User: Which surface does this minibinder cover on its target, the DUF1048 domain-containing protein from Aeromicrobium marinum?

Target: MTMFLTRMLADKRRYRQYRAAVHELPESHRAAVTALERYFHTAGMISDGQVVLTMLDDLLDLFRSAAAAGSSVHDVVGDDPIEFAEAFLGNYDEGRWIVKERTRLLAAIRAAT

Starting binder: DDDVKIFKKLFKEFKKAKSVKDMIKILMKLVKVIKKVAKKARGGGGGSSSELSSAFSEFSEALSHFYWAFIFSDDDEFEEDIERLIELVEELD

Expert: Its third and fourth helices cover the target's N-terminal stretch, from hydrophobic Met1, Phe4, Leu5, Met8 and Leu9 to charged Asp11, Lys12 and Arg16. Helix 3 also reaches a patch around target Tyr15, His41 and Val52. All structures and outcomes here are computed, not measured. Each mutant is built on and compared with the reference, the best design so far.

User: In helix 3, binder Phe72 touches target Tyr15, His41, Val52 and Leu53. What does Phe72→Val do?

Expert: It is predicted to be harmful. Valine keeps only Tyr15, probably being too short to span the patch.

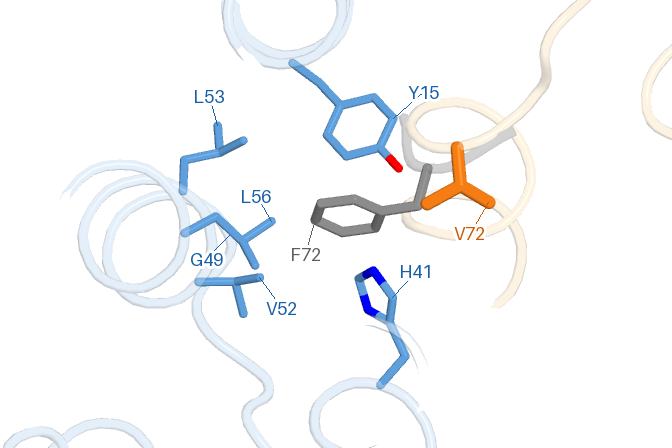
Phe72→Val, old side chain gray and new orange, with target Tyr15, His41, Val52 and Leu53 in blue. Throughout, dashed lines are the polar contacts of just the one model drawn; the text counts only contacts that most of the models share.

User: And Phe72→Trp + Ile86→Trp, where Ile86 in helix 4 meets target Leu5 and Leu9?

Expert: Predicted binding is weaker. The binder shifts, Trp72 lacks the Val52 and Leu53 contacts, and Trp86 meets target Thr2 and Phe4 instead. Either ring may be too bulky.

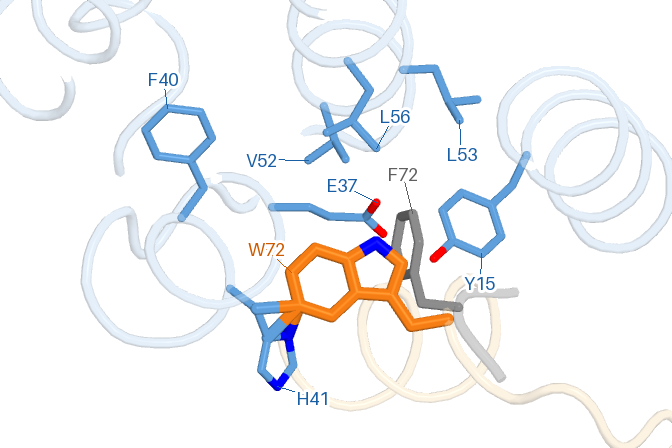
Phe72→Trp with target Tyr15, His41, Val52 and Leu53.

User: What about Glu83→Asn + Glu90→Asn? In helix 4, the first grazes target Leu9 and the second rests against Thr2.

Expert: The pair is predicted to be tolerated, leaving the reference unchanged. Asn83 still grazes Leu9 and Asn90 hydrogen-bonds to Thr2, so neither charge seems essential here.

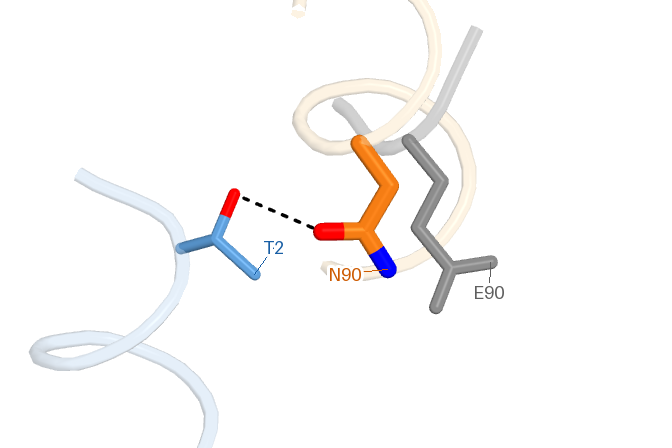
Glu90→Asn beside target Thr2.

User: Binder Phe70 lies against target Met8 and Lys12, with a backbone hydrogen bond to the lysine. How does Phe70→Ile fare?

Expert: It is inferior by the score. Only the Met8 contact survives, suggesting that the shorter, branched side chain holds the end of helix 3 less well against Lys12.

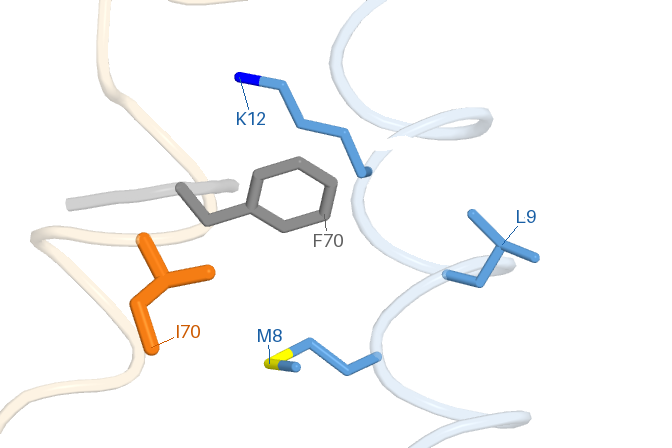
Phe70→Ile with target Met8, Leu9 and Lys12.

User: Ser60 in helix 3 just brushes target Met1. What happens with Ser60→Tyr?

Expert: Predicted binding is about the same. Tyrosine makes fuller contact with Met1, which apparently adds little.

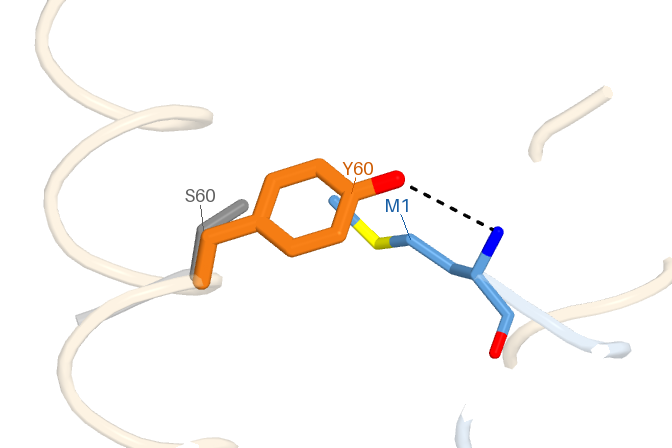
Ser60→Tyr beside target Met1.

User: And Leu63→Asn + Asp74→Glu? Leu63 contacts target Phe4, while Asp74, in the loop after helix 3, skims target Arg19.

Expert: This is predicted to be very damaging. Both contacts persist, but binder Val89 trades target Leu5 for Thr2. A polar amide on a hydrophobic surface is the likelier cause, though the edits are not separated.

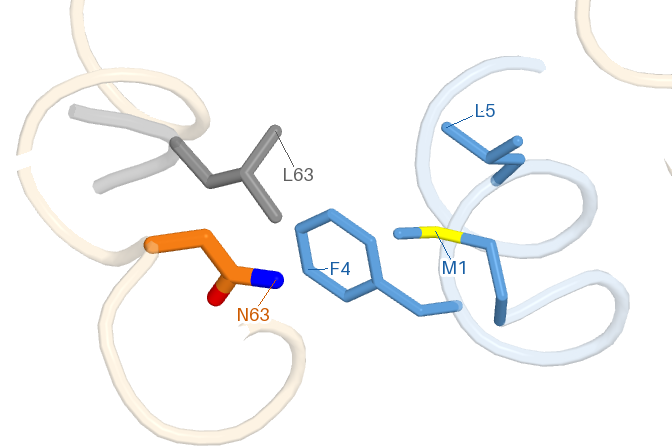
Leu63→Asn with target Met1, Phe4 and Leu5.

User: Glu79 in helix 4 forms a salt bridge with target Arg16. What of Glu79→Ile?

Expert: It is predicted to be harmless, without a gain. Isoleucine leans on target Lys12 and binder Tyr67 gains hydrogen bonds to the target backbone, perhaps offsetting the lost bridge.

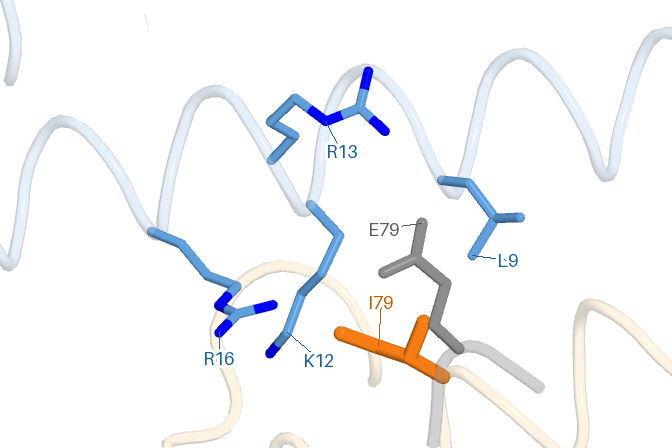
Glu79→Ile with target Leu9, Lys12, Arg13 and Arg16.

User: Binder Phe66 touches target Met8. Does Phe66→Tyr matter?

Expert: The two are level by the score. The binder shifts and Tyr66 has no lasting target contact, but binder Leu27 reaches Met8, possibly compensating.

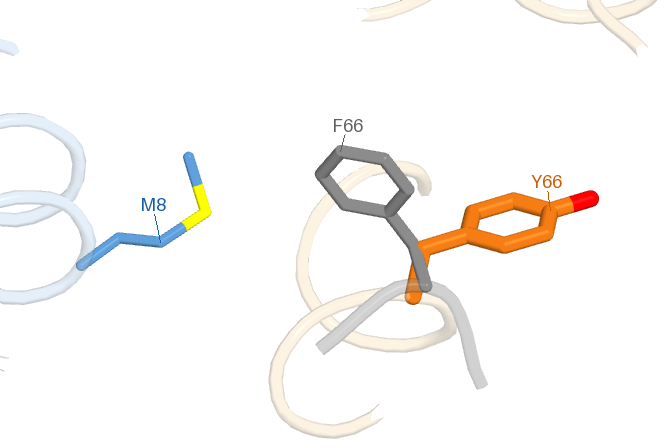
Phe66→Tyr near target Met8.

User: Phe56 in helix 3 sits against target Met1. What about Phe56→Tyr?

Expert: It is predicted to be advantageous and becomes the reference. Tyr56 still touches Met1, while binder Asp93 loses its hydrogen bond to target Thr2. These contacts do not explain the gain.

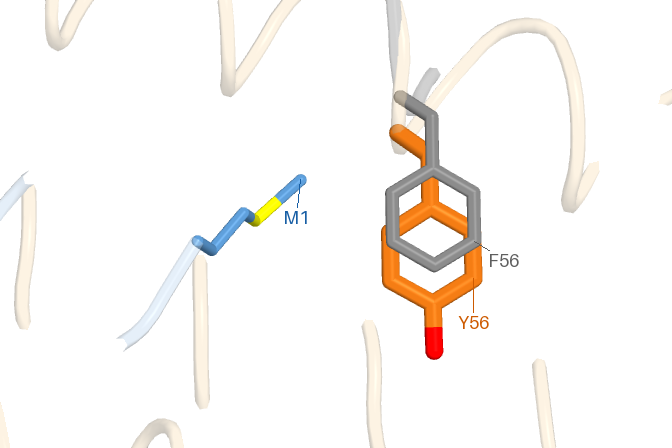
Phe56→Tyr beside target Met1.

User: Binder Ile71 touches target Met8, Asp11 and Lys12, with a backbone hydrogen bond to the last. And Ile71→Val?

Expert: Predicted binding is stronger, so Val71 is carried forward with Tyr56. Valine keeps only Asp11 in this model, and binder Phe72 trades target His41 for Gly49. A smaller side chain may let its neighbours settle better.

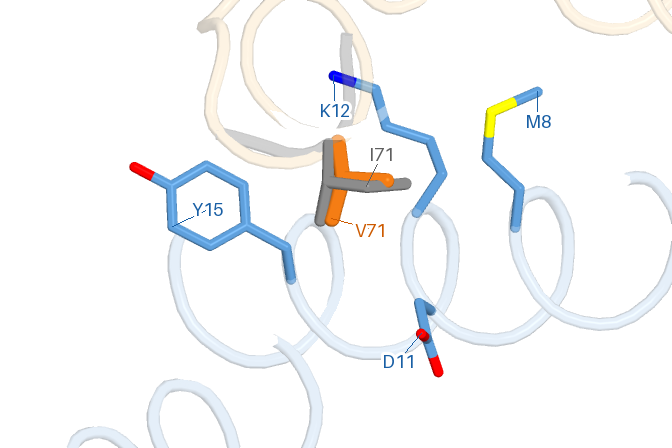
Ile71→Val with target Met8, Asp11, Lys12 and Tyr15.

User: What about Tyr67→Ile + Phe70→Leu? Tyr67 touches target Phe4, Met8 and Gly49 and hydrogen-bonds to Asp11; Phe70 now covers target Met8, Leu9 and Lys12.

Expert: The mutant is far inferior by the score. It cannot be placed reliably on the target, so its contacts are unknown. Losing both rings plausibly removes the centre of the interface.

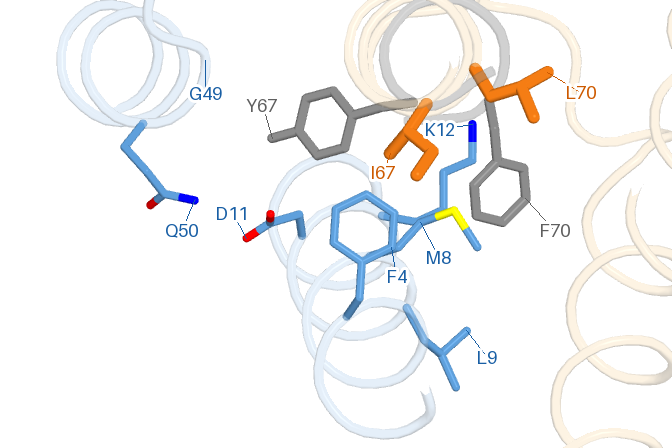
Tyr67→Ile + Phe70→Leu with target Phe4, Met8, Asp11 and Lys12.

User: Val89 in helix 4 contacts target Met1 and Leu5. How does Val89→Ala do?

Expert: It is predicted to be damaging. Alanine keeps only Met1, which binder Tyr56 no longer touches. The cost may come from rearrangement as much as from the smaller side chain.

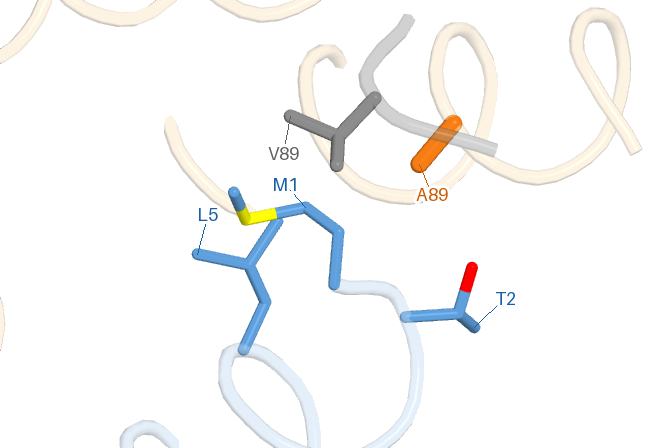
Val89→Ala with target Met1, Thr2 and Leu5.

User: And Ser64→Lys + Ile82→Val? Ser64 grazes target Phe4, and Ile82 in helix 4 meets target Met8 and Leu9.

Expert: The pair is predicted to be helpful, and both join the reference. Lys64 still only grazes Phe4, and Val82 keeps Leu9. Binder Glu79 gains contact with target Lys12, while binder Asp76 loses a salt bridge to Arg16. Helix 4 may seat better, but neither edit can be credited alone.

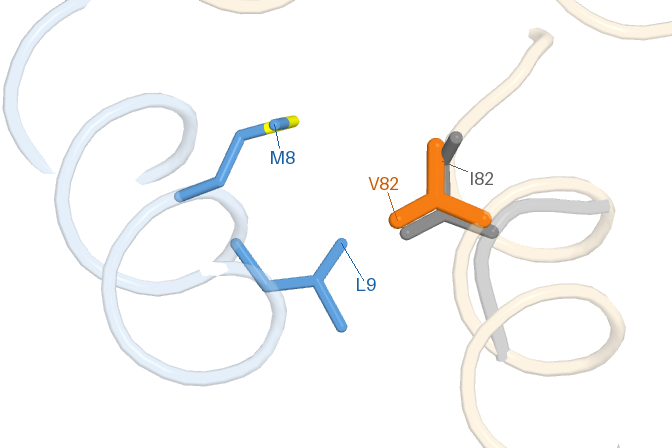
Ile82→Val with target Met8 and Leu9.

User: Binder Val89 still touches target Met1 and Leu5. What does Val89→Ala do on this reference?

Expert: Here it is predicted to be tolerated, though valine stays. Alanine only skims target Met1, Thr2 and Leu5, and binder Leu63 loses Leu5. Binder Tyr56 keeps Met1 this time, so the cost seems to depend on the surroundings.

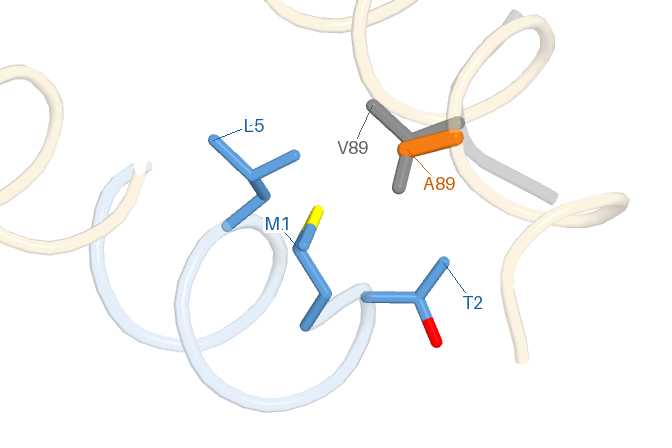
Val89→Ala near target Met1, Thr2 and Leu5.

User: What of Leu63→Phe + Asp76→Gly? Leu63 now touches target Met1, Phe4 and Leu5; loop residue Asp76 touches target Arg16 and forms salt bridges with Lys12 and Arg19.

Expert: Predicted binding weakens. Phe63 keeps the same partners, but Gly76 holds none, and binder Glu79 and Glu83 lose salt bridges to target Arg13. Lost charge pairing is a likely cause, although the larger ring may contribute.

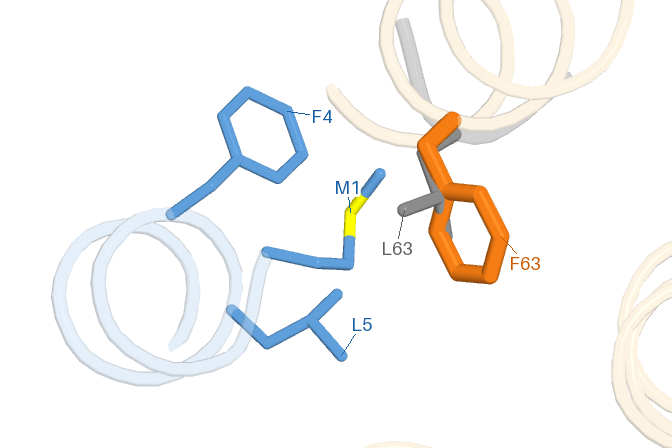
Leu63→Phe with target Met1, Phe4 and Leu5.

User: Binder Val71 now meets target Met8, Asp11 and Lys12. And Val71→Phe?

Expert: It is predicted to be very harmful. The ring reaches target Tyr15, Val52 and Leu53, while binder Phe72 loses Gly49, Val52 and Leu53. The two rings appear to compete for one patch.

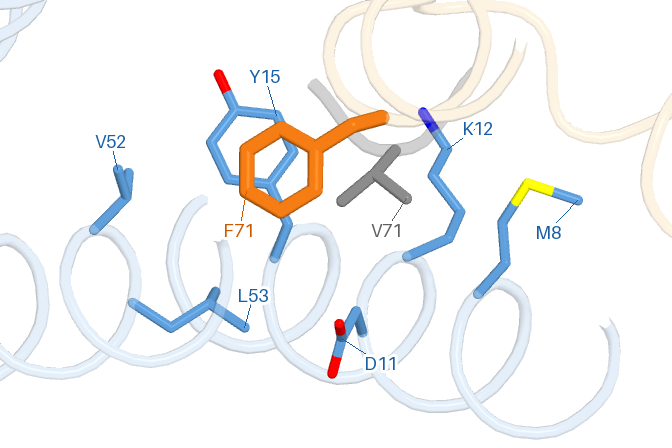
Val71→Phe with target Asp11, Tyr15, Val52 and Leu53.

User: What about Tyr67→Arg, replacing the ring that meets target Phe4, Met8, Asp11 and Gly49?

Expert: Predicted binding is much weaker. Arginine keeps Phe4 and Met8 and forms a salt bridge with Asp11, but lies near target Arg7, and binder Trp68 changes partners. Charge repulsion and the missing ring probably outweigh the bridge.

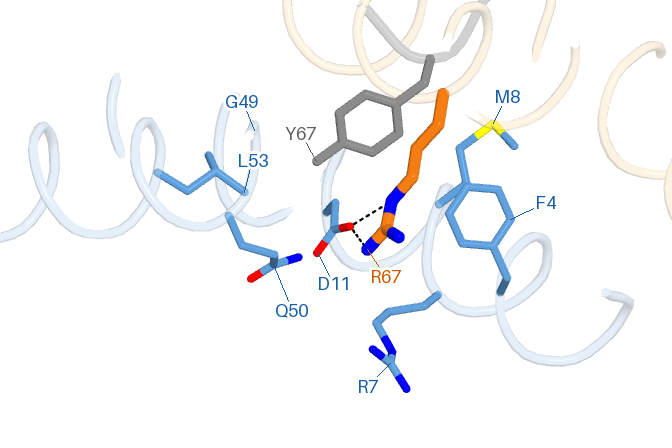
Tyr67→Arg with target Phe4, Arg7, Met8 and Asp11.

User: Phe59 in helix 3 rests on target Met1. How does Phe59→Lys fare?

Expert: By the score, it is far inferior. Lysine makes no lasting target contact, and binder Leu63 and Val89 both lose target Leu5. The ring likely supports this whole hydrophobic cluster.

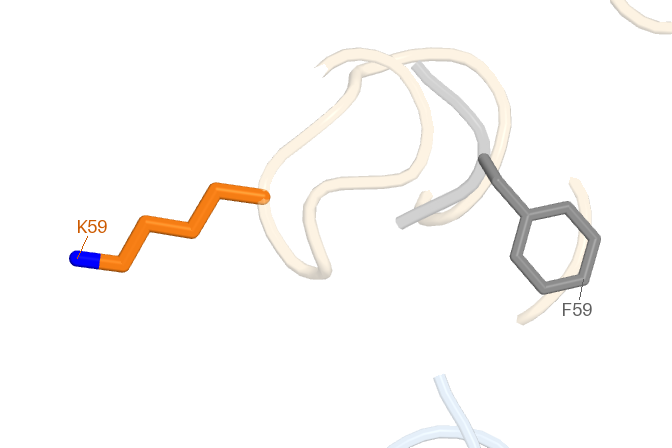
Phe59→Lys, with the old binder laid onto the new pose and no target residue close enough to draw.

User: Binder Glu90 touches target Thr2. And Glu90→Tyr?

Expert: It is predicted to be neutral and is not kept. Tyrosine only brushes Thr2, suggesting that this edge position contributes little.

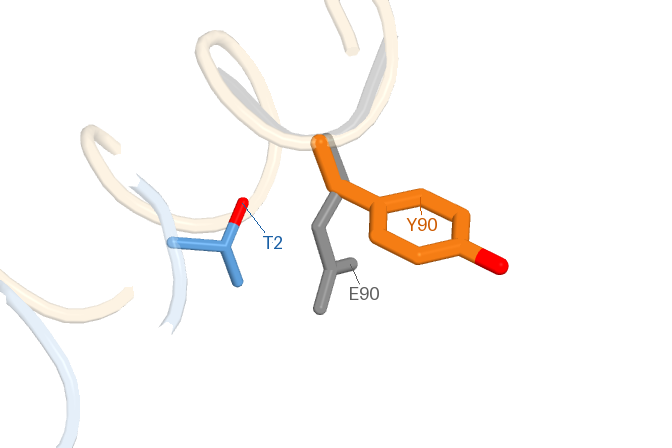
Glu90→Tyr beside target Thr2.

User: Which design is best overall?

Expert: The one carrying Phe56→Tyr + Ser64→Lys + Ile71→Val + Ile82→Val. Its predicted binding is much stronger than the start's, and its interface is modelled with confidence.

Final binder: DDDVKIFKKLFKEFKKAKSVKDMIKILMKLVKVIKKVAKKARGGGGGSSSELSSAYSEFSEALKHFYWAFVFSDDDEFEEDVERLIELVEELD

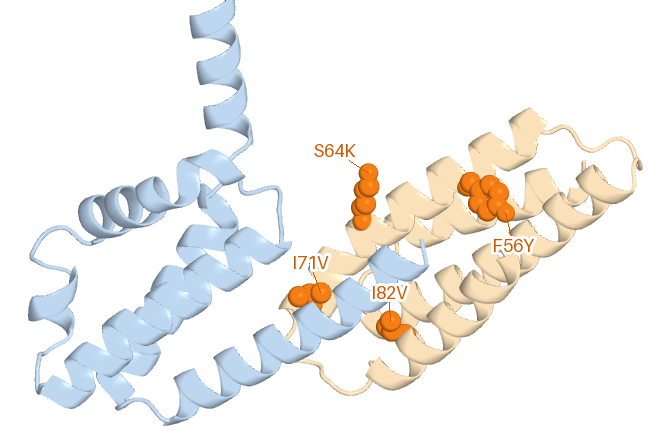
The final complex, target pale blue and binder pale orange, with side chains that differ from the start as orange spheres.

User: What does this target want from a binder?

Expert: The predictions favor an aromatic face on helix 3: Tyr67 against target Phe4, Met8 and Asp11, Phe70 against Met8 and Lys12, and Phe72 across the Tyr15 and Val52 patch. Around target Met1, Phe4 and Leu5, they favor binder Tyr56 with hydrophobic Phe59, Leu63 and Ile86. Compact valine suits binder position 71, and also 82, at least alongside Lys64. Acidic binder residues around Asp76 complement target Lys12, Arg13, Arg16 and Arg19, though not every bridge seems needed.

Binder positions 60, 66, 79, 83 and 90 tolerate the edits tried, while 89 depends on context. The predictions disfavor losing the central rings, crowding Phe72 with a bulky neighbour, and putting charged or strongly polar side chains into the hydrophobic face.